# Mutations in a minibinder against a CENP-V/GFA domain protein

The binder covered a largely nonpolar patch on a CENP-V/GFA domain-containing protein from Actinomycetes. Strands and a short helix formed the middle of this surface, with more polar loops around it. All structures and binding outcomes described here came from computation, and none was measured.

Target sequence: MSTSGTELRSGGCLCGKIKFTVVGEPDYPHTCSCPHCQKLSGGPMMSWVSFPLVGLVWTGASGTPSWYYTFEGETKRGFCPSCGSQLCALDDGGDTIAITLSALDEATDLIPVNQSFRGDAVTWLPQVSDTRHSVVG

Starting binder sequence, 92 residues: GKEYLERLNEIVNEVVEELNFEPTKESERLYTKALRFYLSLFKKDEEVAEKFLDALEKQLETSLENGDDPQVKQIAPLIQAYIAAAEIIASQ

This is the structural model for those sequences.
């Protein structure tokens, strides 16, 4: 199981029209229960991991995803307009891109280490522990 | 090889010139970040670096075929940075 950041990973949307290749150190796999993630996914959370922006290329025949600004001029969500898959989040001028874990073809090694906006989560959602600062023992 | 990168460089330079691609703060930031990233990637794993260039090149071709100028403008500085990184590595 490799976590070195030299691994080339691939992913895409459900219908295959939007695809990507990414290299670089994966950072901060986590879930998010904010209202935007709930509304956009239709579920109680979304899952994310970040990569260097310069290490990602959109490789599908349809090019880049469609974008929706959740915060106008600041943060946008990338999705496939043909099938609706939510793929990524990107800040204008940012150096990293957040990719949904489910958009990656293989992500079993990317275990969530936190749940953001846990106070907005529905009560029936099992919580994800914050293990970023956990002390074993 | 070297001949392949020279051909790719010619293609990218023609595309930049034809699109009247002017440097912006964002494109200069992308180039700088990409150059540092690709130098590191080459040192860690040359095979992965080459596979990533293949993906960049394919997407440049697709973007040109589709007339997707915004995507071309995002990719071109990345390829220029890759070529620069490869030249630096080859000079060592």
């Amino acid at each position: 199981m490799s976590t070195s950041g030299t691994e080339l990973r691939s992913g895409g949307c459900l219908c295959g029209k939007i695809k990507f290749t990414v290299v670089g150190e994966p950072d901060y796999p986590h879930t998010c229960s904010c209202p935007h993630c709930q509304k956009l996914s239709g579920g109680p959370m979304m899952s994310w991991v970040s990569f260097p922006l310069v290490g990602l290329v959109w490789t599908g025949a349809s090019g880049t995803p469609s974008w929706y600004y959740t915060f106008e001029g600041e943060t946008k969500r990338g999705f496939c307009p043909s099938c609706g898959s939510q793929l990524c989040a990107l800040d204008d001028g940012g150096d990293t891109i957040a990719i949904t874990l489910s958009a990656l073809d293989e992500a079993t090694d990317l275990i969530p280490v936190n749940q953001s906006f846990r106070g907005d989560a529905v009560t029936w959602l099992p919580q994800v522990s914050d293990t970023r600062h956990s002390v074993v023992g | 090889g070297k001949e392949y990168l020279e051909r790719l460089n010619e293609i990218v330079n023609e595309v930049v010139e034809e699109l009247n691609f002017e440097p912006t703060k964002e494109s200069e930031r992308l180039y700088t970040k990409a150059l540092r990233f690709y130098l590191s990637l080459f040192k860690k794993d040359e095979e992965v670096a080459e596979k990533f260039l293949d993906a960049l090149e394919k997407q440049l071709e697709t973007s040109l075929e589709n007339g997707d100028d915004p995507q071309v403008k995002q990719i071109a500085p990345l390829i220029q940075a890759y070529i620069a990184a490869a030249e630096i590595i080859a000079s060592q």

At the start, binder helices 2 and 3 lay across target V23, V54, G55 and V57. Binder R29 and K33 formed salt bridges with target D95, and helix 4 reached target V54 and T64. Each mutant was made from, and compared with, the parent sequence, meaning the best design up to that point.

## L to M at position 30

Binder L30, in helix 2, only grazed target V54. The model predicted that M would strengthen the interface. M30 packed against target L53, probably because its longer, flexible side chain could reach a nonpolar neighbor that leucine missed. The mutation was carried forward.

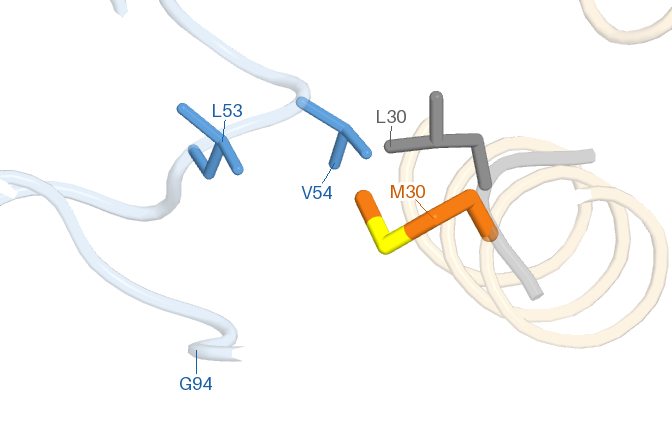
L to M at binder position 30 near target L53, V54 and G94, with the old side chain gray, the new one orange and target residues blue. Each close-up shows one of several predicted models, with close polar atoms joined by dashes; only those that persist from model to model count as bonds in the text.

## V to A at position 48 and F to L at position 52

Both positions lay in binder helix 3, where V48 touched target T6 and F52 covered target V23, G55 and V57. Checked in silico, the pair looked like a major downgrade. No reliable bound arrangement emerged. Shrinking two side chains on the same helix face may have removed too much packing, although their separate effects were unknown. The parent sequence stayed.

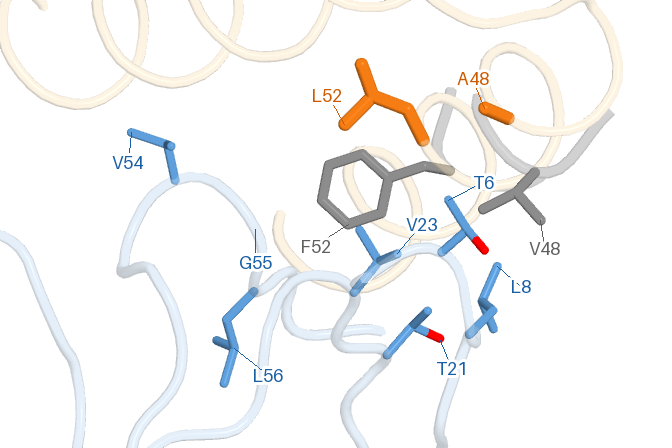
V to A at binder position 48 and F to L at position 52, laid onto the earlier design's pose near target T6, V23 and G55.

## A to Y at position 34

Binder A34, in helix 2, sat against target V54. The mutation was expected to weaken binding greatly. Y34 still touched V54 and binder V48 gained target V23, but binder M30 lost target L53 and binder F37 lost target G24 and P52. The ring was probably too large for this spot and displaced its neighbors. It was not kept.

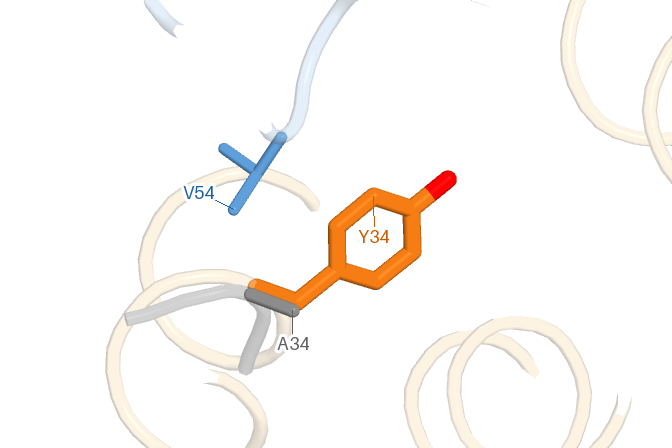
A to Y at binder position 34, beside target V54.

## F to M at position 52 and A to I at position 55

In binder helix 3, F52 rested on target V23, G55 and V57, and A55 on target T21. By prediction, this mutant should bind more tightly than the parent sequence. M52 kept V23 and G55, while I55 spanned T21 and V57. Binder L41, V48 and L78 gained target T6, V23 and V54, respectively, although binder F37 lost target G24 and binder Q59 lost target V57.

The larger isoleucine apparently took over the contact with V57 that position 52 gave up, keeping the patch covered with nonpolar side chains. Neither mutation was tested alone, and both were carried forward.

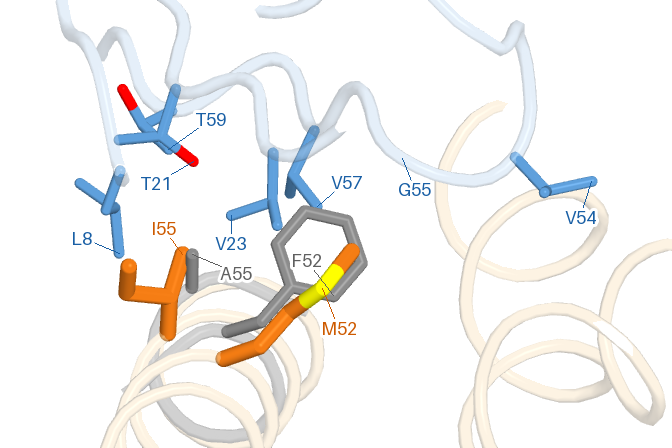
F to M at binder position 52 and A to I at position 55, near target T21, V23, G55 and V57.

## K to F at position 44 and L to V at position 78

Binder K44, in helix 2, touched target T6 and hydrogen-bonded to the backbone of target S4. Binder L78, in helix 4, packed against target V54. The model predicted a weaker interface. F44 touched target M1 and T6 but could not form the hydrogen bond, and the shorter V78 hardly reached V54. New packing on the target's possibly mobile N-terminus seemed not to repay these losses. The pair was dropped.

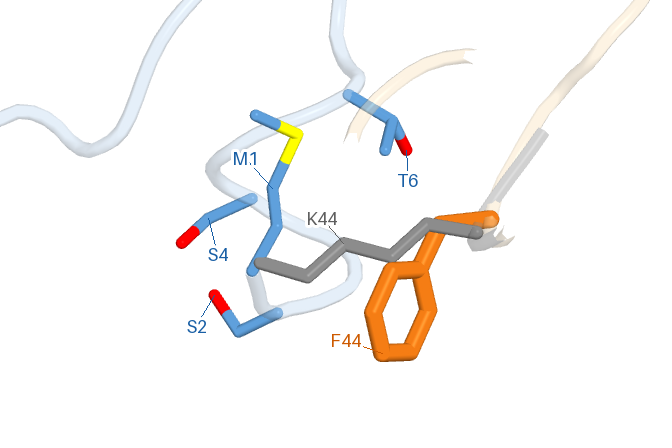
K to F at binder position 44, near target M1, S2, S4 and T6.

## D to Y at position 45 and N to D at position 66

Binder D45, in a loop, touched target T6, and N66 in helix 3 brushed target A61. In silico, this looked like a large step down. Y45 stayed on T6, but binder K44 lost that contact and D66 had no lasting partner on the target. Crowding near T6 or the new charge at position 66 could have contributed, though these small contact changes did not explain so large a drop. Neither mutation was kept.

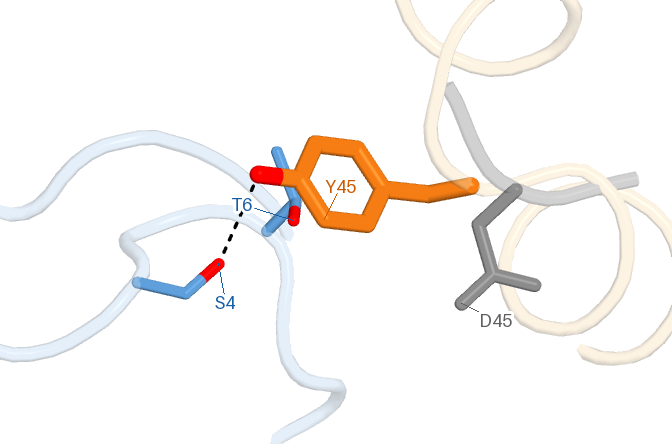
D to Y at binder position 45, near target S4 and T6.

## V to A at position 48 and Q to R at position 74

Binder V48 now bridged target T6 and V23, while Q74 in helix 4 lay just within reach of target W58 and T64. The pair was expected to weaken binding. R74 packed against T64, but A48 reached only T6. Losing nonpolar contact with V23 was a plausible cost, although an effect of the arginine could not be excluded. The parent sequence was retained.

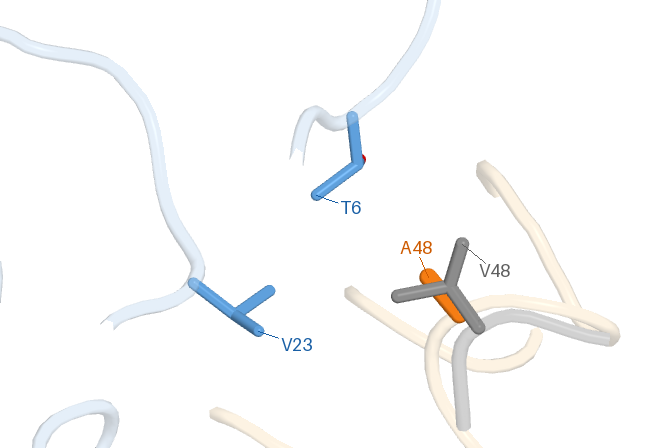
V to A at binder position 48, near target T6 and V23.

## L to P at position 41 and Q to V at position 71

Binder L41, in helix 2, packed against target T6 and V23. Binder Q71, in helix 4, hydrogen-bonded to the backbone of target W58. This mutant was predicted to bind far less tightly than the parent sequence, and the model could not place it on the target with confidence. Proline lacks the backbone NH that a helix needs, and a valine side chain cannot form hydrogen bonds, so either could have been responsible. Both were discarded.

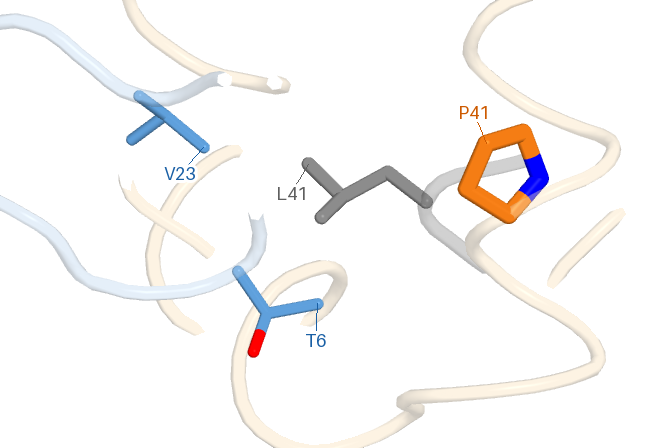
L to P at binder position 41, laid onto the earlier design's pose near target T6 and V23.

## N to G at position 20 and Q to Y at position 71

Binder N20 lay in a loop with no regular target contact, while Q71 made its hydrogen bond to the backbone of target W58. The model predicted a stronger interface. Y71 kept that bond and added packing against target W58 and T64, and binder Q59 regained target V57. Tyrosine plausibly suited the site by combining a polar tip with a broad ring. G20 stayed off the target, but an effect through the loop's shape remained possible. Both mutations entered the parent sequence.

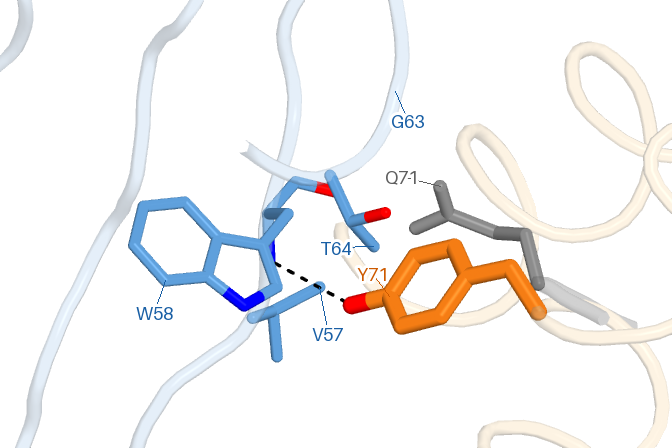
Q to Y at binder position 71, near target V57, W58, G63 and T64.

## I to H at position 55

Binder I55 lay across target T21 and V57. The computed result was a severe downgrade. H55 kept both contacts and added target T59, so the contacts alone did not explain it. A flat, polar ring probably fitted against V57 less well than a branched hydrocarbon. Isoleucine stayed.

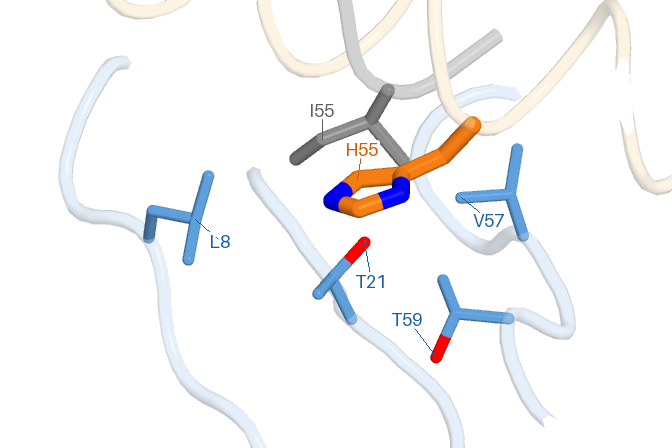
I to H at binder position 55, near target L8, T21, V57 and T59.

## V to A at position 12

Binder V12, in helix 1, had no persistent contact with the target. The mutation was expected to weaken binding. A12 made no contact either, so any effect was presumably indirect, perhaps through looser packing among the binder's helices. It was not carried forward.

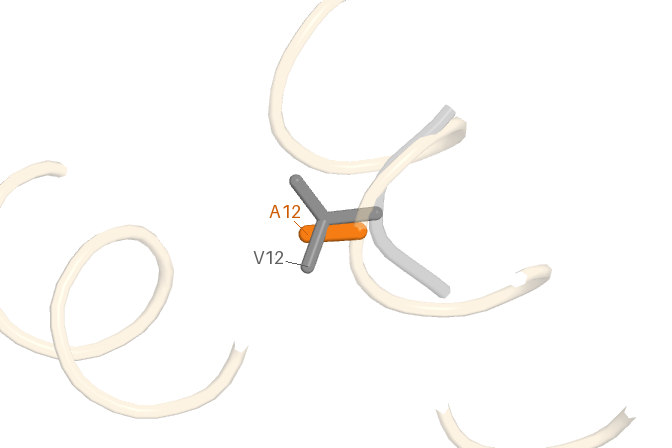
V to A at binder position 12, with no target residue close enough to be drawn.

## V to L at position 16 and K to N at position 33

Binder V16, in helix 1, was off the interface, while K33 in helix 2 packed against target D95 and formed a salt bridge with it. Predictions indicated much weaker binding than for the parent sequence. L16 remained off the target, and the neutral N33 scarcely reached D95. Binder V48 traded target V23 for target L8, and binder Y38 gained a hydrogen bond to the backbone of target V54. The lost salt bridge, a shift in the binder's own packing, or both could have mattered. The pair was set aside.

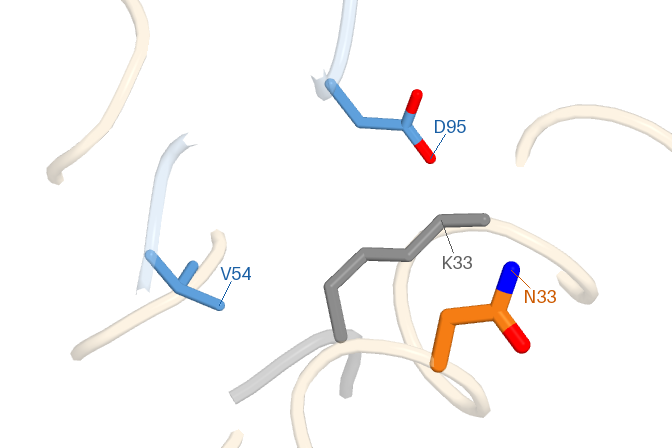
K to N at binder position 33, near target V54 and D95.

## K to N at position 33 and Q to A at position 59

Binder K33 paired with target D95, and Q59 in helix 3 lay along target V57, W58 and T59. The model predicted that the interface would stay about as strong. N33 now hydrogen-bonded to D95, A59 only skimmed V57 and W58, and several other contacts came and went. The salt bridge from position 33 therefore seemed dispensable in this setting. That cast suspicion on L16 in the previous mutant, although A59 might have compensated here. The parent sequence was unchanged.

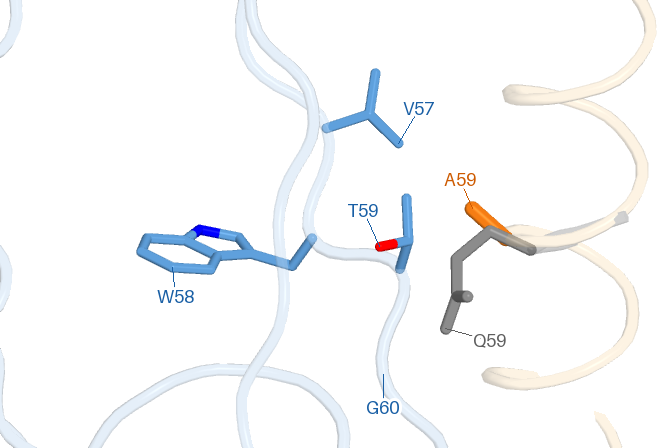
Q to A at binder position 59, near target V57, W58, T59 and G60.

## Y to D at position 71

Binder Y71 packed against target W58 and T64 and hydrogen-bonded to the W58 backbone. In silico, the mutant looked far poorer. D71 had only a hydrogen bond to T64. Binder Q59 picked up a bond to the W58 backbone, but binder V48 lost target T6 and binder M52 lost target G55. The short, charged aspartate apparently could not replace the ring's reach or surface, and tyrosine was retained.

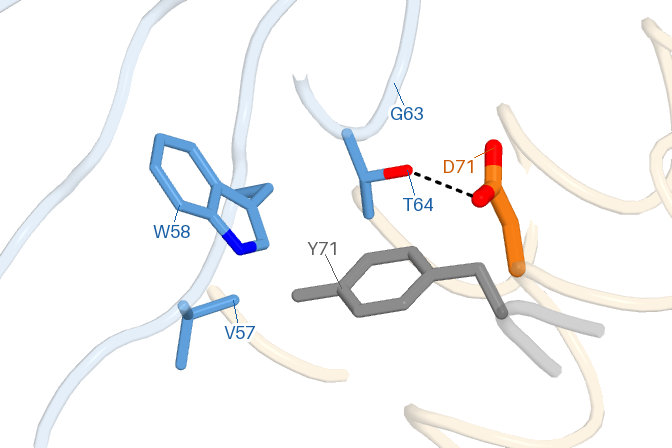
Y to D at binder position 71, near target V57, W58, G63 and T64.

## V to A at position 48 and Y to R at position 71

Binder V48 touched target T6 and V23, and Y71 engaged target W58 and T64. These mutations were expected to weaken binding. A48 again lost V23. R71 hydrogen-bonded to the backbones of target W58 and G60 and packed against W58 and G63, but left T64. Binder K44 traded target T6 for a salt bridge with target E25.

Arginine's length may explain why this mutant fell less than the aspartate one. Every mutant with A48 was predicted to be worse, but each carried a second mutation, so the blame could not be assigned. Neither change was kept.

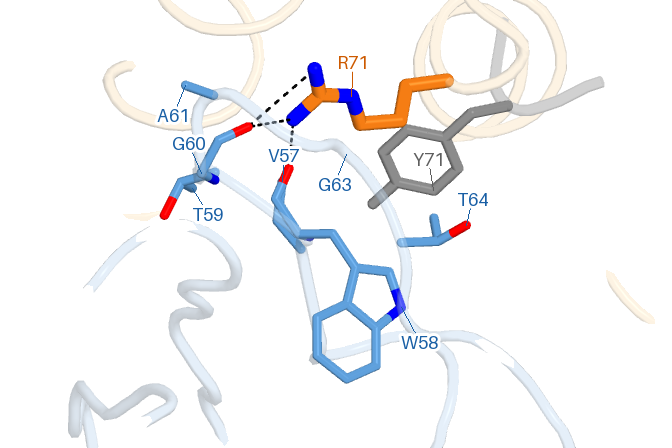
Y to R at binder position 71, near target W58, G60, G63 and T64.

## L to M at position 56

Binder L56, in helix 3, packed against target V57. By prediction, the mutant should bind about as well as the parent sequence. M56 made only marginal contact with V57, suggesting that close packing from this position mattered little, perhaps because binder I55 and Q59 also covered that valine. Leucine stayed.

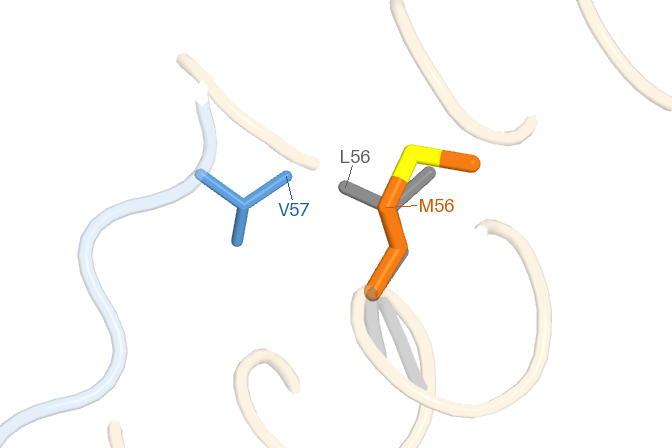
L to M at binder position 56, beside target V57.

## A to I at position 34

Binder A34 still sat against target V54. The model predicted a much weaker interface. I34 touched V54, and binder F37 and Q59 each gained a contact, but binder M30, V48 and L78 lost target L53, V23 and V54, respectively. As with tyrosine, extra bulk here probably pushed the surrounding side chains off the target. Alanine was kept.

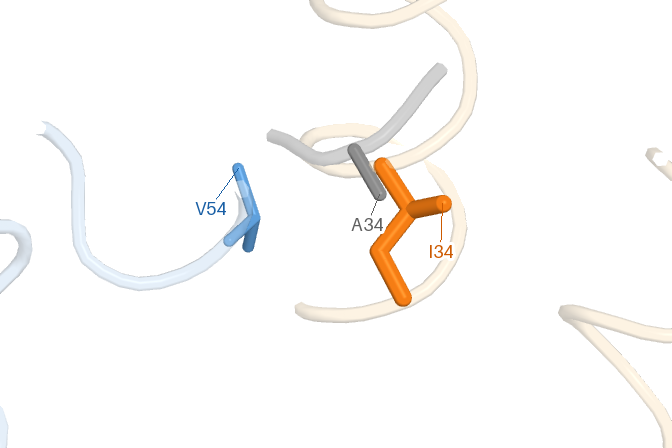
A to I at binder position 34, beside target V54.

## The final design and what the target favored

The best design was the mutant that introduced G20 and Y71, and it also carried M30, M52 and I55. Its interface was modelled with confidence, and its predicted binding was far better than that of the starting design.

Final binder sequence: GKEYLERLNEIVNEVVEELGFEPTKESERMYTKALRFYLSLFKKDEEVAEKMLDILEKQLETSLENGDDPYVKQIAPLIQAYIAAAEIIASQ

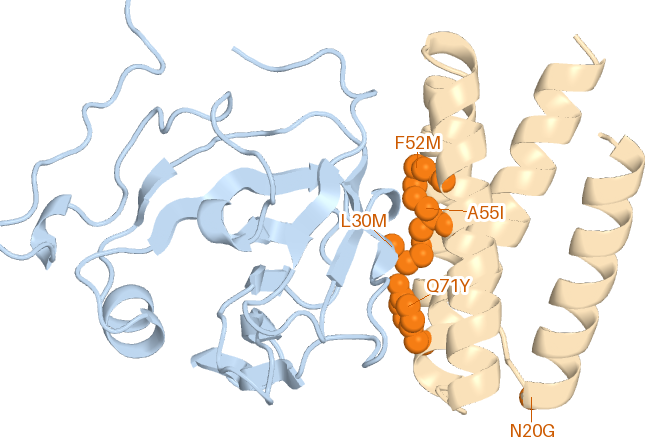
The whole final complex, with the target pale blue, the binder pale orange and side chains that differ from the start as orange spheres.

The predictions favored continuous nonpolar cover over target V23, L53, V54, G55 and V57, supplied by binder M30, F37, L41, V48, M52, I55 and L78. Size had to match the site: position 30 benefited from methionine's reach, whereas position 34 preferred alanine to either larger residue tried.

At the edges, the favored residue at binder position 71 was tyrosine, which both packed against target W58 and bonded to its backbone. Binder R29 and K33 paired with target D95, although N33 was tolerated alongside A59. Position 56 accepted either leucine or methionine.

The clearest things to avoid, according to the predictions, were bulk at binder position 34, a polar ring at 55, a short acidic side chain at 71 and trimming V12 away from the interface. Paired mutations also argued, less firmly, against shrinking V48 or L78, enlarging V16, placing aromatic rings at 44 or 45, and putting proline into helix 2.